# Changing a nanobody against a Mucilaginibacter sigma factor

The target was the RNA polymerase sigma-24 subunit, ECF subfamily, from Mucilaginibacter.

Target sequence: MPLYKELADDQILQSWISGDDQAFAEIYNRYWKRLVALAYTHTKDKFLAEEITQEVFLSLLNRKDSLKILTLSAYLNSAVKFAIYKYIYSRNRRIEIFNAVTKNAKGELPDEIVHAKFLNEYLNDVINKLPEKCRMAYGYSREMGLSTKQIAELMGISERTVEYHILKALNTLKIHLKEFLMIVTIVKFLSNIK

Starting nanobody (numbered sequentially, not by an antibody scheme): QVQLVESGGGLVQAGGSLRLSCAASGSIGRLIVGGWYRQAPGKQRELVATIFPGGPKNYADSVKGRFTISRDNAKNTVYLQMNSLKPEDTAVYYCRHTYIDGGNELRYWGQGTQVTVSS

All structures and binding effects described here were predicted by computation, not measured in a laboratory.

## Trial 1: V33S

The binder's Val33, in CDR1, rested against target Leu58. Changing it to serine had essentially no net effect on predicted binding, so the starting design remained the parent. Ser33 only grazed Leu58, but binder Phe52 now reached that leucine, perhaps making up for the loss.

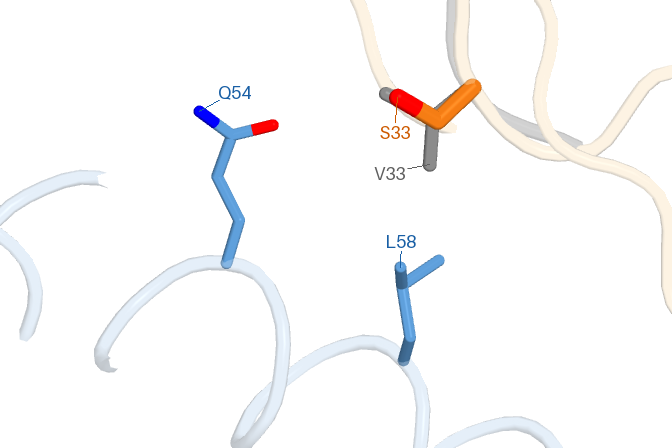
V33S near target Gln54 and Leu58, with the old side chain gray, the new one orange and target residues blue. Each close-up shows one of several predicted models, with close polar atoms joined by dashes; some don't hold up in repeat predictions, and the text doesn't count them.

## Trial 2: N58Y/G103T

In the binder, CDR2's Asn58 lay against target Tyr28 and Trp32, hydrogen-bonding to the latter, while CDR3's Gly103 made a backbone hydrogen bond to target Asn62. The predicted effect of N58Y/G103T was a large decrease in binding. No reliable pose emerged. Tyrosine may have been too bulky, or threonine may have distorted the loop.

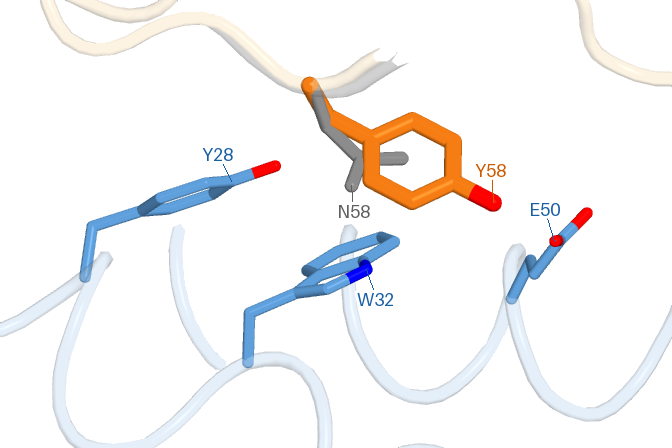
N58Y overlaid on the parent's pose, beside target Tyr28, Trp32 and Glu50.

## Trial 3: P56R/N58D

The binder's Pro56 nestled against target Phe24, Ala25 and Tyr28, close to where its Asn58 met target Trp32. According to the model, P56R/N58D greatly weakened binding. The variant could not be placed with confidence. Two charges beside a largely aromatic surface may have been costly, although neither was tested alone.

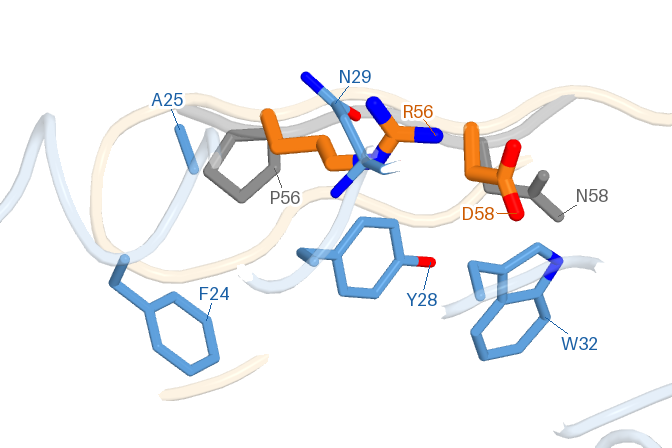
P56R/N58D overlaid on the parent's pose, with target Phe24, Ala25, Tyr28 and Trp32.

## Trial 4: V33Y/R107G

Binder Val33 contacted target Leu58, and binder Arg107, in CDR3, brushed target Glu55 and Leu58. Changing both led to a severe impairment of predicted binding. The binder's position became uncertain. Position 33 had tolerated a small serine, so tyrosine may have crowded it, but losing arginine near an acidic residue could also have mattered.

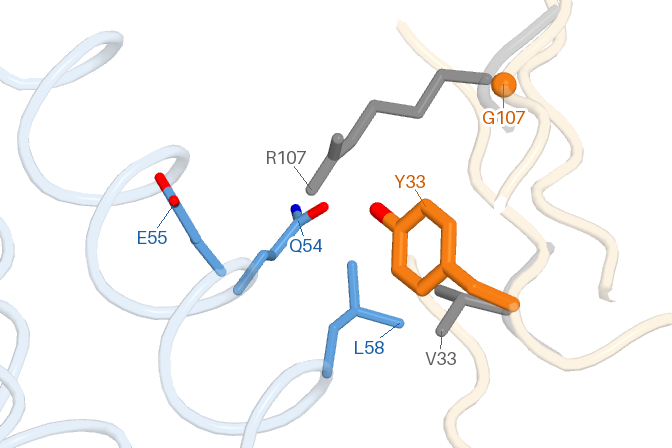
V33Y/R107G overlaid on the parent's pose, near target Gln54, Glu55 and Leu58.

## Trial 5: E105I

The binder's Glu105, in CDR3, leaned on target Leu58. For E105I, the prediction was an increase in binding, and this variant became the parent. Ile105 touched the same leucine. A hydrophobic side chain probably suited that partner better than a carboxylate, which is costly to shield from water and had target Glu55 nearby.

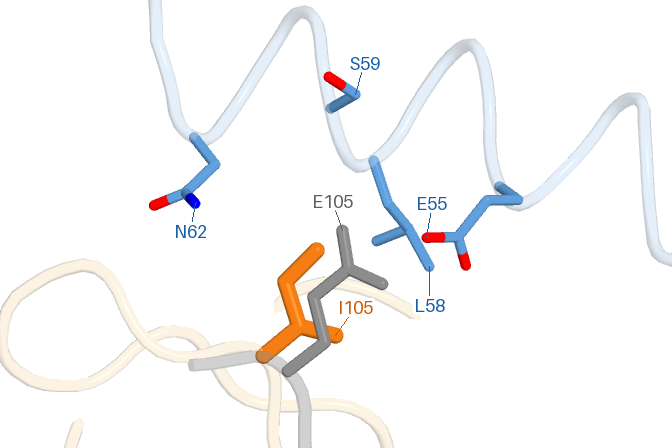
E105I among target Glu55, Leu58, Ser59 and Asn62.

## Trial 6: I105L

Binder Ile105, which sat against target Leu58, was changed to its isomer leucine. The model indicated weaker binding, so isoleucine stayed. Leu105 kept the Leu58 contact and also reached target Asn62, so the contacts did not explain the loss. Isoleucine branches closer to the backbone, and that shape may have fitted the loop better.

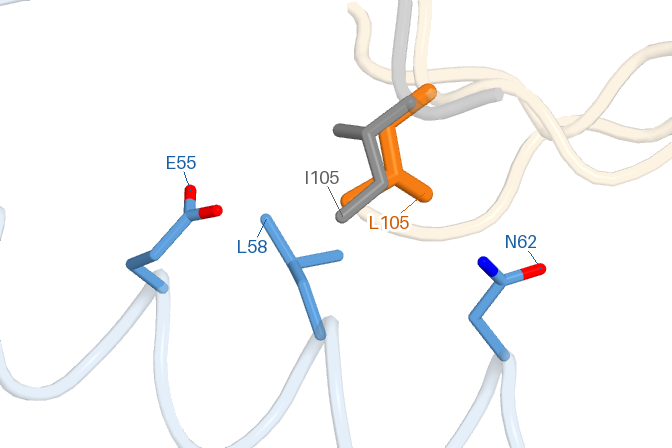
I105L with the parent overlaid on the new pose, beside target Glu55, Leu58 and Asn62.

## Trial 7: F52A/I100F

In the parent, CDR2's Phe52 met target Phe24, Tyr28 and Phe57, while CDR3's Ile100 lay against target Leu61 and Asn62. With F52A/I100F, a major loss of predicted binding followed. No dependable arrangement was found. Alanine probably left a gap in the aromatic cluster, though the larger residue at binder position 100 may have contributed.

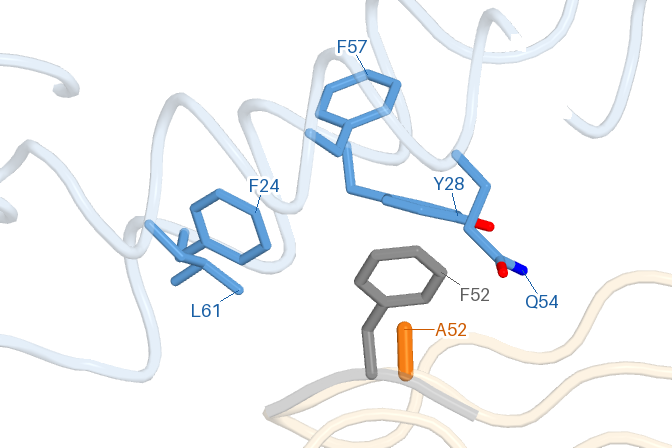
F52A amid target Phe24, Tyr28, Phe57 and Leu61.

## Trial 8: F52L/T98H

This trial changed binder Phe52, at the same aromatic cluster, and binder Thr98, which touched target Leu58. The computed effect was a steep decrease in binding. The pose was unresolved. Leucine is hydrophobic but lacks a broad, flat ring, and histidine is bulkier than threonine, so either might have spoiled the fit.

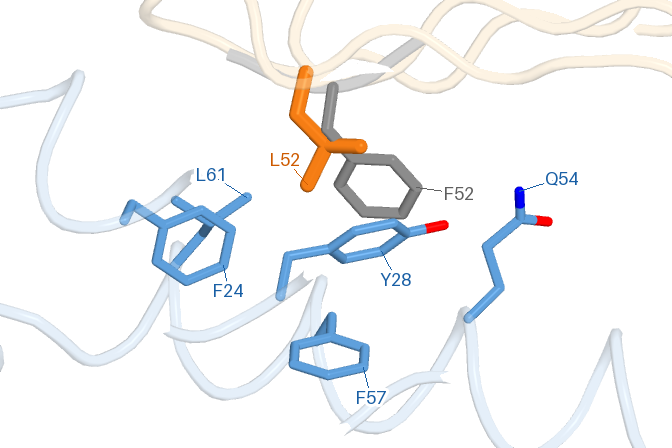
F52L facing target Phe24, Tyr28, Phe57 and Leu61.

## Trial 9: F52W/G102D

Binder Phe52 faced target Phe24, Tyr28 and Phe57, whereas binder Gly102, in CDR3, had no lasting target contact. According to the model, F52W/G102D strengthened binding, and both changes joined E105I in the parent.

Trp52 kept those aromatic partners, added target Gln54, Leu58 and Leu61, and hydrogen-bonded to Tyr28. Binder Val33 lost its hold on Leu58, and Asp102 made no persistent contact. Tryptophan's larger ring system and hydrogen-bond donor offered a plausible explanation, but no variant separated the two changes.

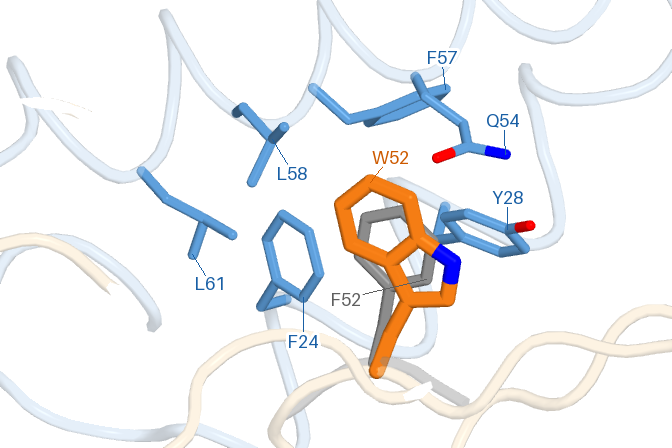
F52W surrounded by target Phe24, Tyr28, Gln54, Phe57, Leu58 and Leu61.

## Trial 10: P56A/K57T

The parent's Pro56 contacted target Ala25 and Tyr28, and its neighbor Lys57 had no stable partner on the target. Changing the pair enhanced predicted binding, and the variant became the parent.

Ala56 kept proline's contacts, and Thr57 lightly touched target Tyr28 and Asn29. Binder Pro53 gained contact with target Phe24 and binder Asn58 with Tyr28, while binder Gly54 lost a backbone hydrogen bond to target Gln22. Removing proline's constraint may have let CDR2 settle more closely, though threonine could also have helped.

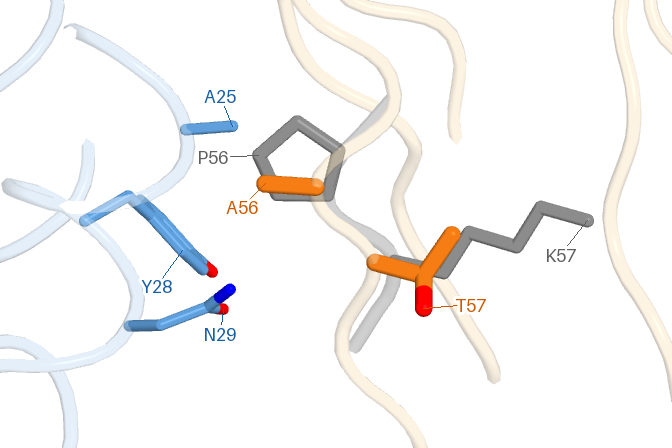
P56A/K57T next to target Ala25, Tyr28 and Asn29.

## Trial 11: A56P/I105E

Two starting residues were restored, replacing binder Ala56, against target Ala25 and Tyr28, and binder Ile105, against target Leu58. The prediction for this pair was a decrease in binding, so the parent stood.

Both positions kept their partners. Binder Gly54 regained its bond to target Gln22 and binder Ile100 reached Leu58, but binder Trp52 lost Leu58 and binder Asn58 lost Tyr28. The result agreed with the earlier preference for isoleucine, leaving proline's share uncertain.

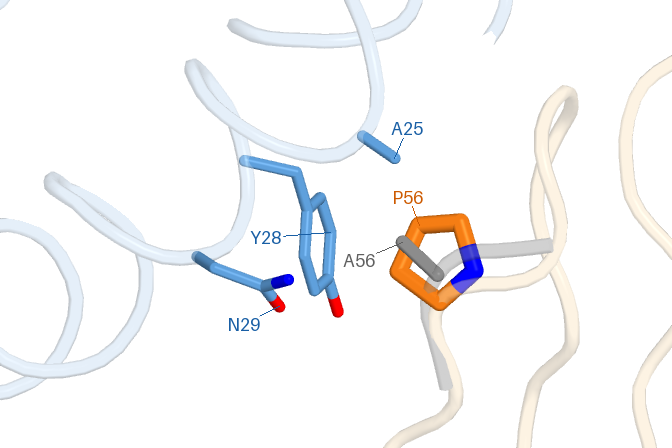
A56P beside target Ala25, Tyr28 and Asn29.

## Trial 12: G54R

The binder's Gly54 only skimmed target Asp21, Gln22 and Ala25. In the model, G54R reduced binding, and glycine was retained.

Arg54 lay against Asp21 and Gln22. Binder Gln44 and Arg45 reached target Phe47, and binder Arg107 hydrogen-bonded to target Gln54. However, binder Pro53 lost target Phe24, and binder Arg96 lost its hydrogen bond to target Gln54. A side chain here may have shifted the binder, trading useful contacts for poorer ones.

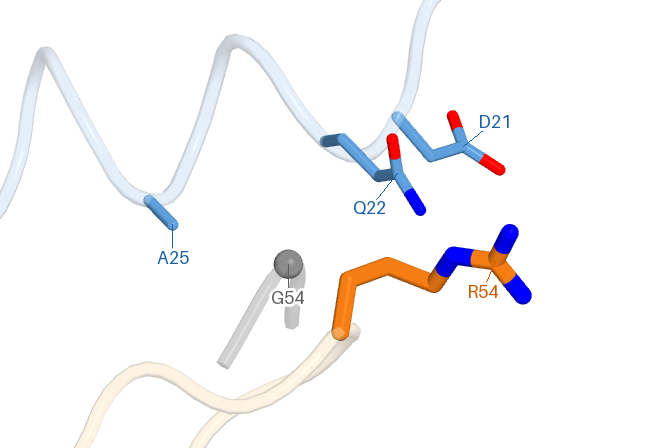
G54R near target Asp21, Gln22 and Ala25.

## Trial 13: G54S/R107E

Both changed binder residues had made only faint contacts, Gly54 with target Asp21, Gln22 and Ala25, and Arg107 with target Glu55 and Leu58. What followed was a large impairment of predicted binding.

Ser54 hydrogen-bonded to the Asp21 backbone and touched Gln22, Glu107 grazed target Gln54 and Leu58, and binder Arg45 reached target Phe47. Binder Pro53 lost target Phe24 and Leu61, and binder Arg96 again lost its bond to target Gln54. The recurring losses suggested that the CDR2 turn favored glycine, while Glu107 may have added repulsion from target Glu55.

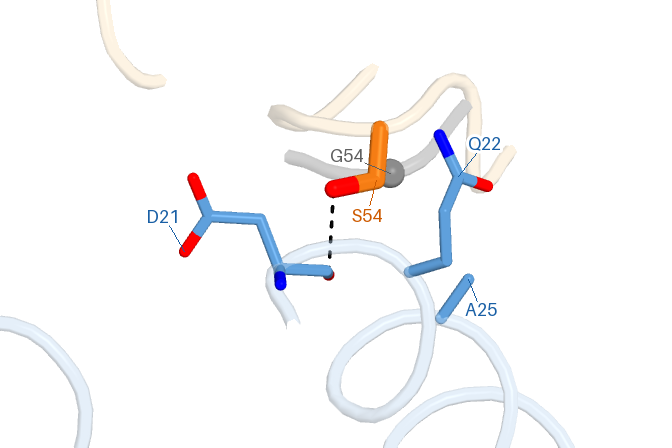
G54S alongside target Asp21, Gln22 and Ala25.

## Trial 14: T57N

Binder Thr57 made glancing contact with target Tyr28 and Asn29. The computed change in binding for T57N was negligible, and the parent was kept. Asn57 brushed only Tyr28. This position probably lay too far toward the edge for the choice between two small polar residues to matter.

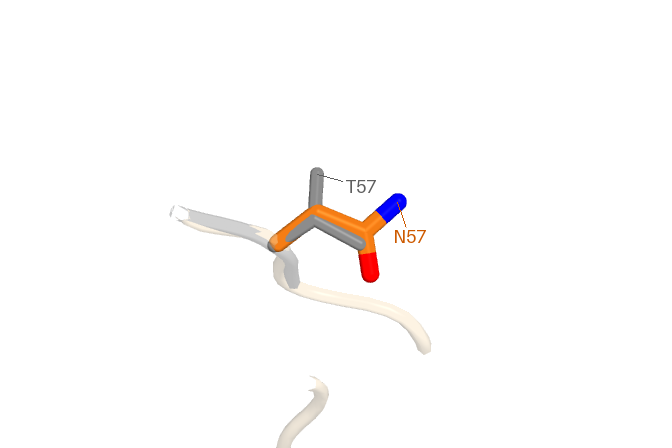
T57N, with no target residue close enough to be drawn.

## Trial 15: W52Q/R107D

Binder Trp52 spanned target Phe24, Tyr28, Gln54, Phe57, Leu58 and Leu61, while binder Arg107 sat at the fringe of target Glu55 and Leu58. According to the model, W52Q/R107D sharply decreased binding. No trustworthy pose remained. Glutamine probably could not cover the hydrophobic patch, and aspartate may have been repelled by Glu55.

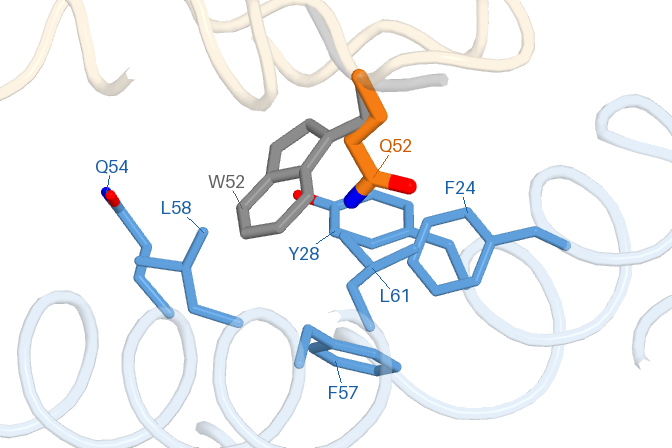
W52Q overlaid on the parent's pose, with target Phe24, Tyr28, Phe57, Leu58 and Leu61.

## What this target wants from a binder

The best design came from trial 10 and carried F52W/P56A/K57T/G102D/E105I. Its interface was modelled with confidence, and its predicted binding was far better than the starting design's.

Final sequence: QVQLVESGGGLVQAGGSLRLSCAASGSIGRLIVGGWYRQAPGKQRELVATIWPGGATNYADSVKGRFTISRDNAKNTVYLQMNSLKPEDTAVYYCRHTYIDDGNILRYWGQGTQVTVSS

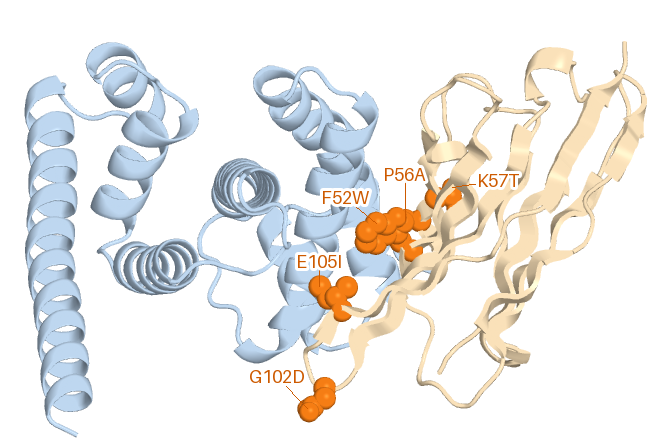
The final complex, with the target pale blue, the binder pale orange and side chains that differ from the start as orange spheres.

The predictions favored a large aromatic residue at binder position 52, with tryptophan covering target Phe24, Tyr28, Phe57, Leu58 and Leu61. They favored compact neighbors in CDR2: Pro53 against target Phe24, glycine at 54, and Ala56 paired with threonine or asparagine at 57. In CDR3, isoleucine at 105 suited target Leu58 better than glutamate or leucine did, with binder Thr98 and Ile100 covering Leu58 and Leu61, respectively.

Polar contacts surrounded this core, though none was tested alone. Binder Asn58 hydrogen-bonded to target Trp32, and the backbone of binder Gly103 to target Asn62. Binder Tyr37 and Arg96 both engaged target Glu51 and Gln54, and binder Arg30 formed a salt bridge with target Asp21.

The predictions argued against adding a side chain at binder position 54. Every variant that shrank residue 52 or replaced Asn58 or Arg107 also fared much worse, although each carried a second change. Extra contacts alone did not raise predicted binding, which appeared to depend more on a close fit over the target's hydrophobic patch.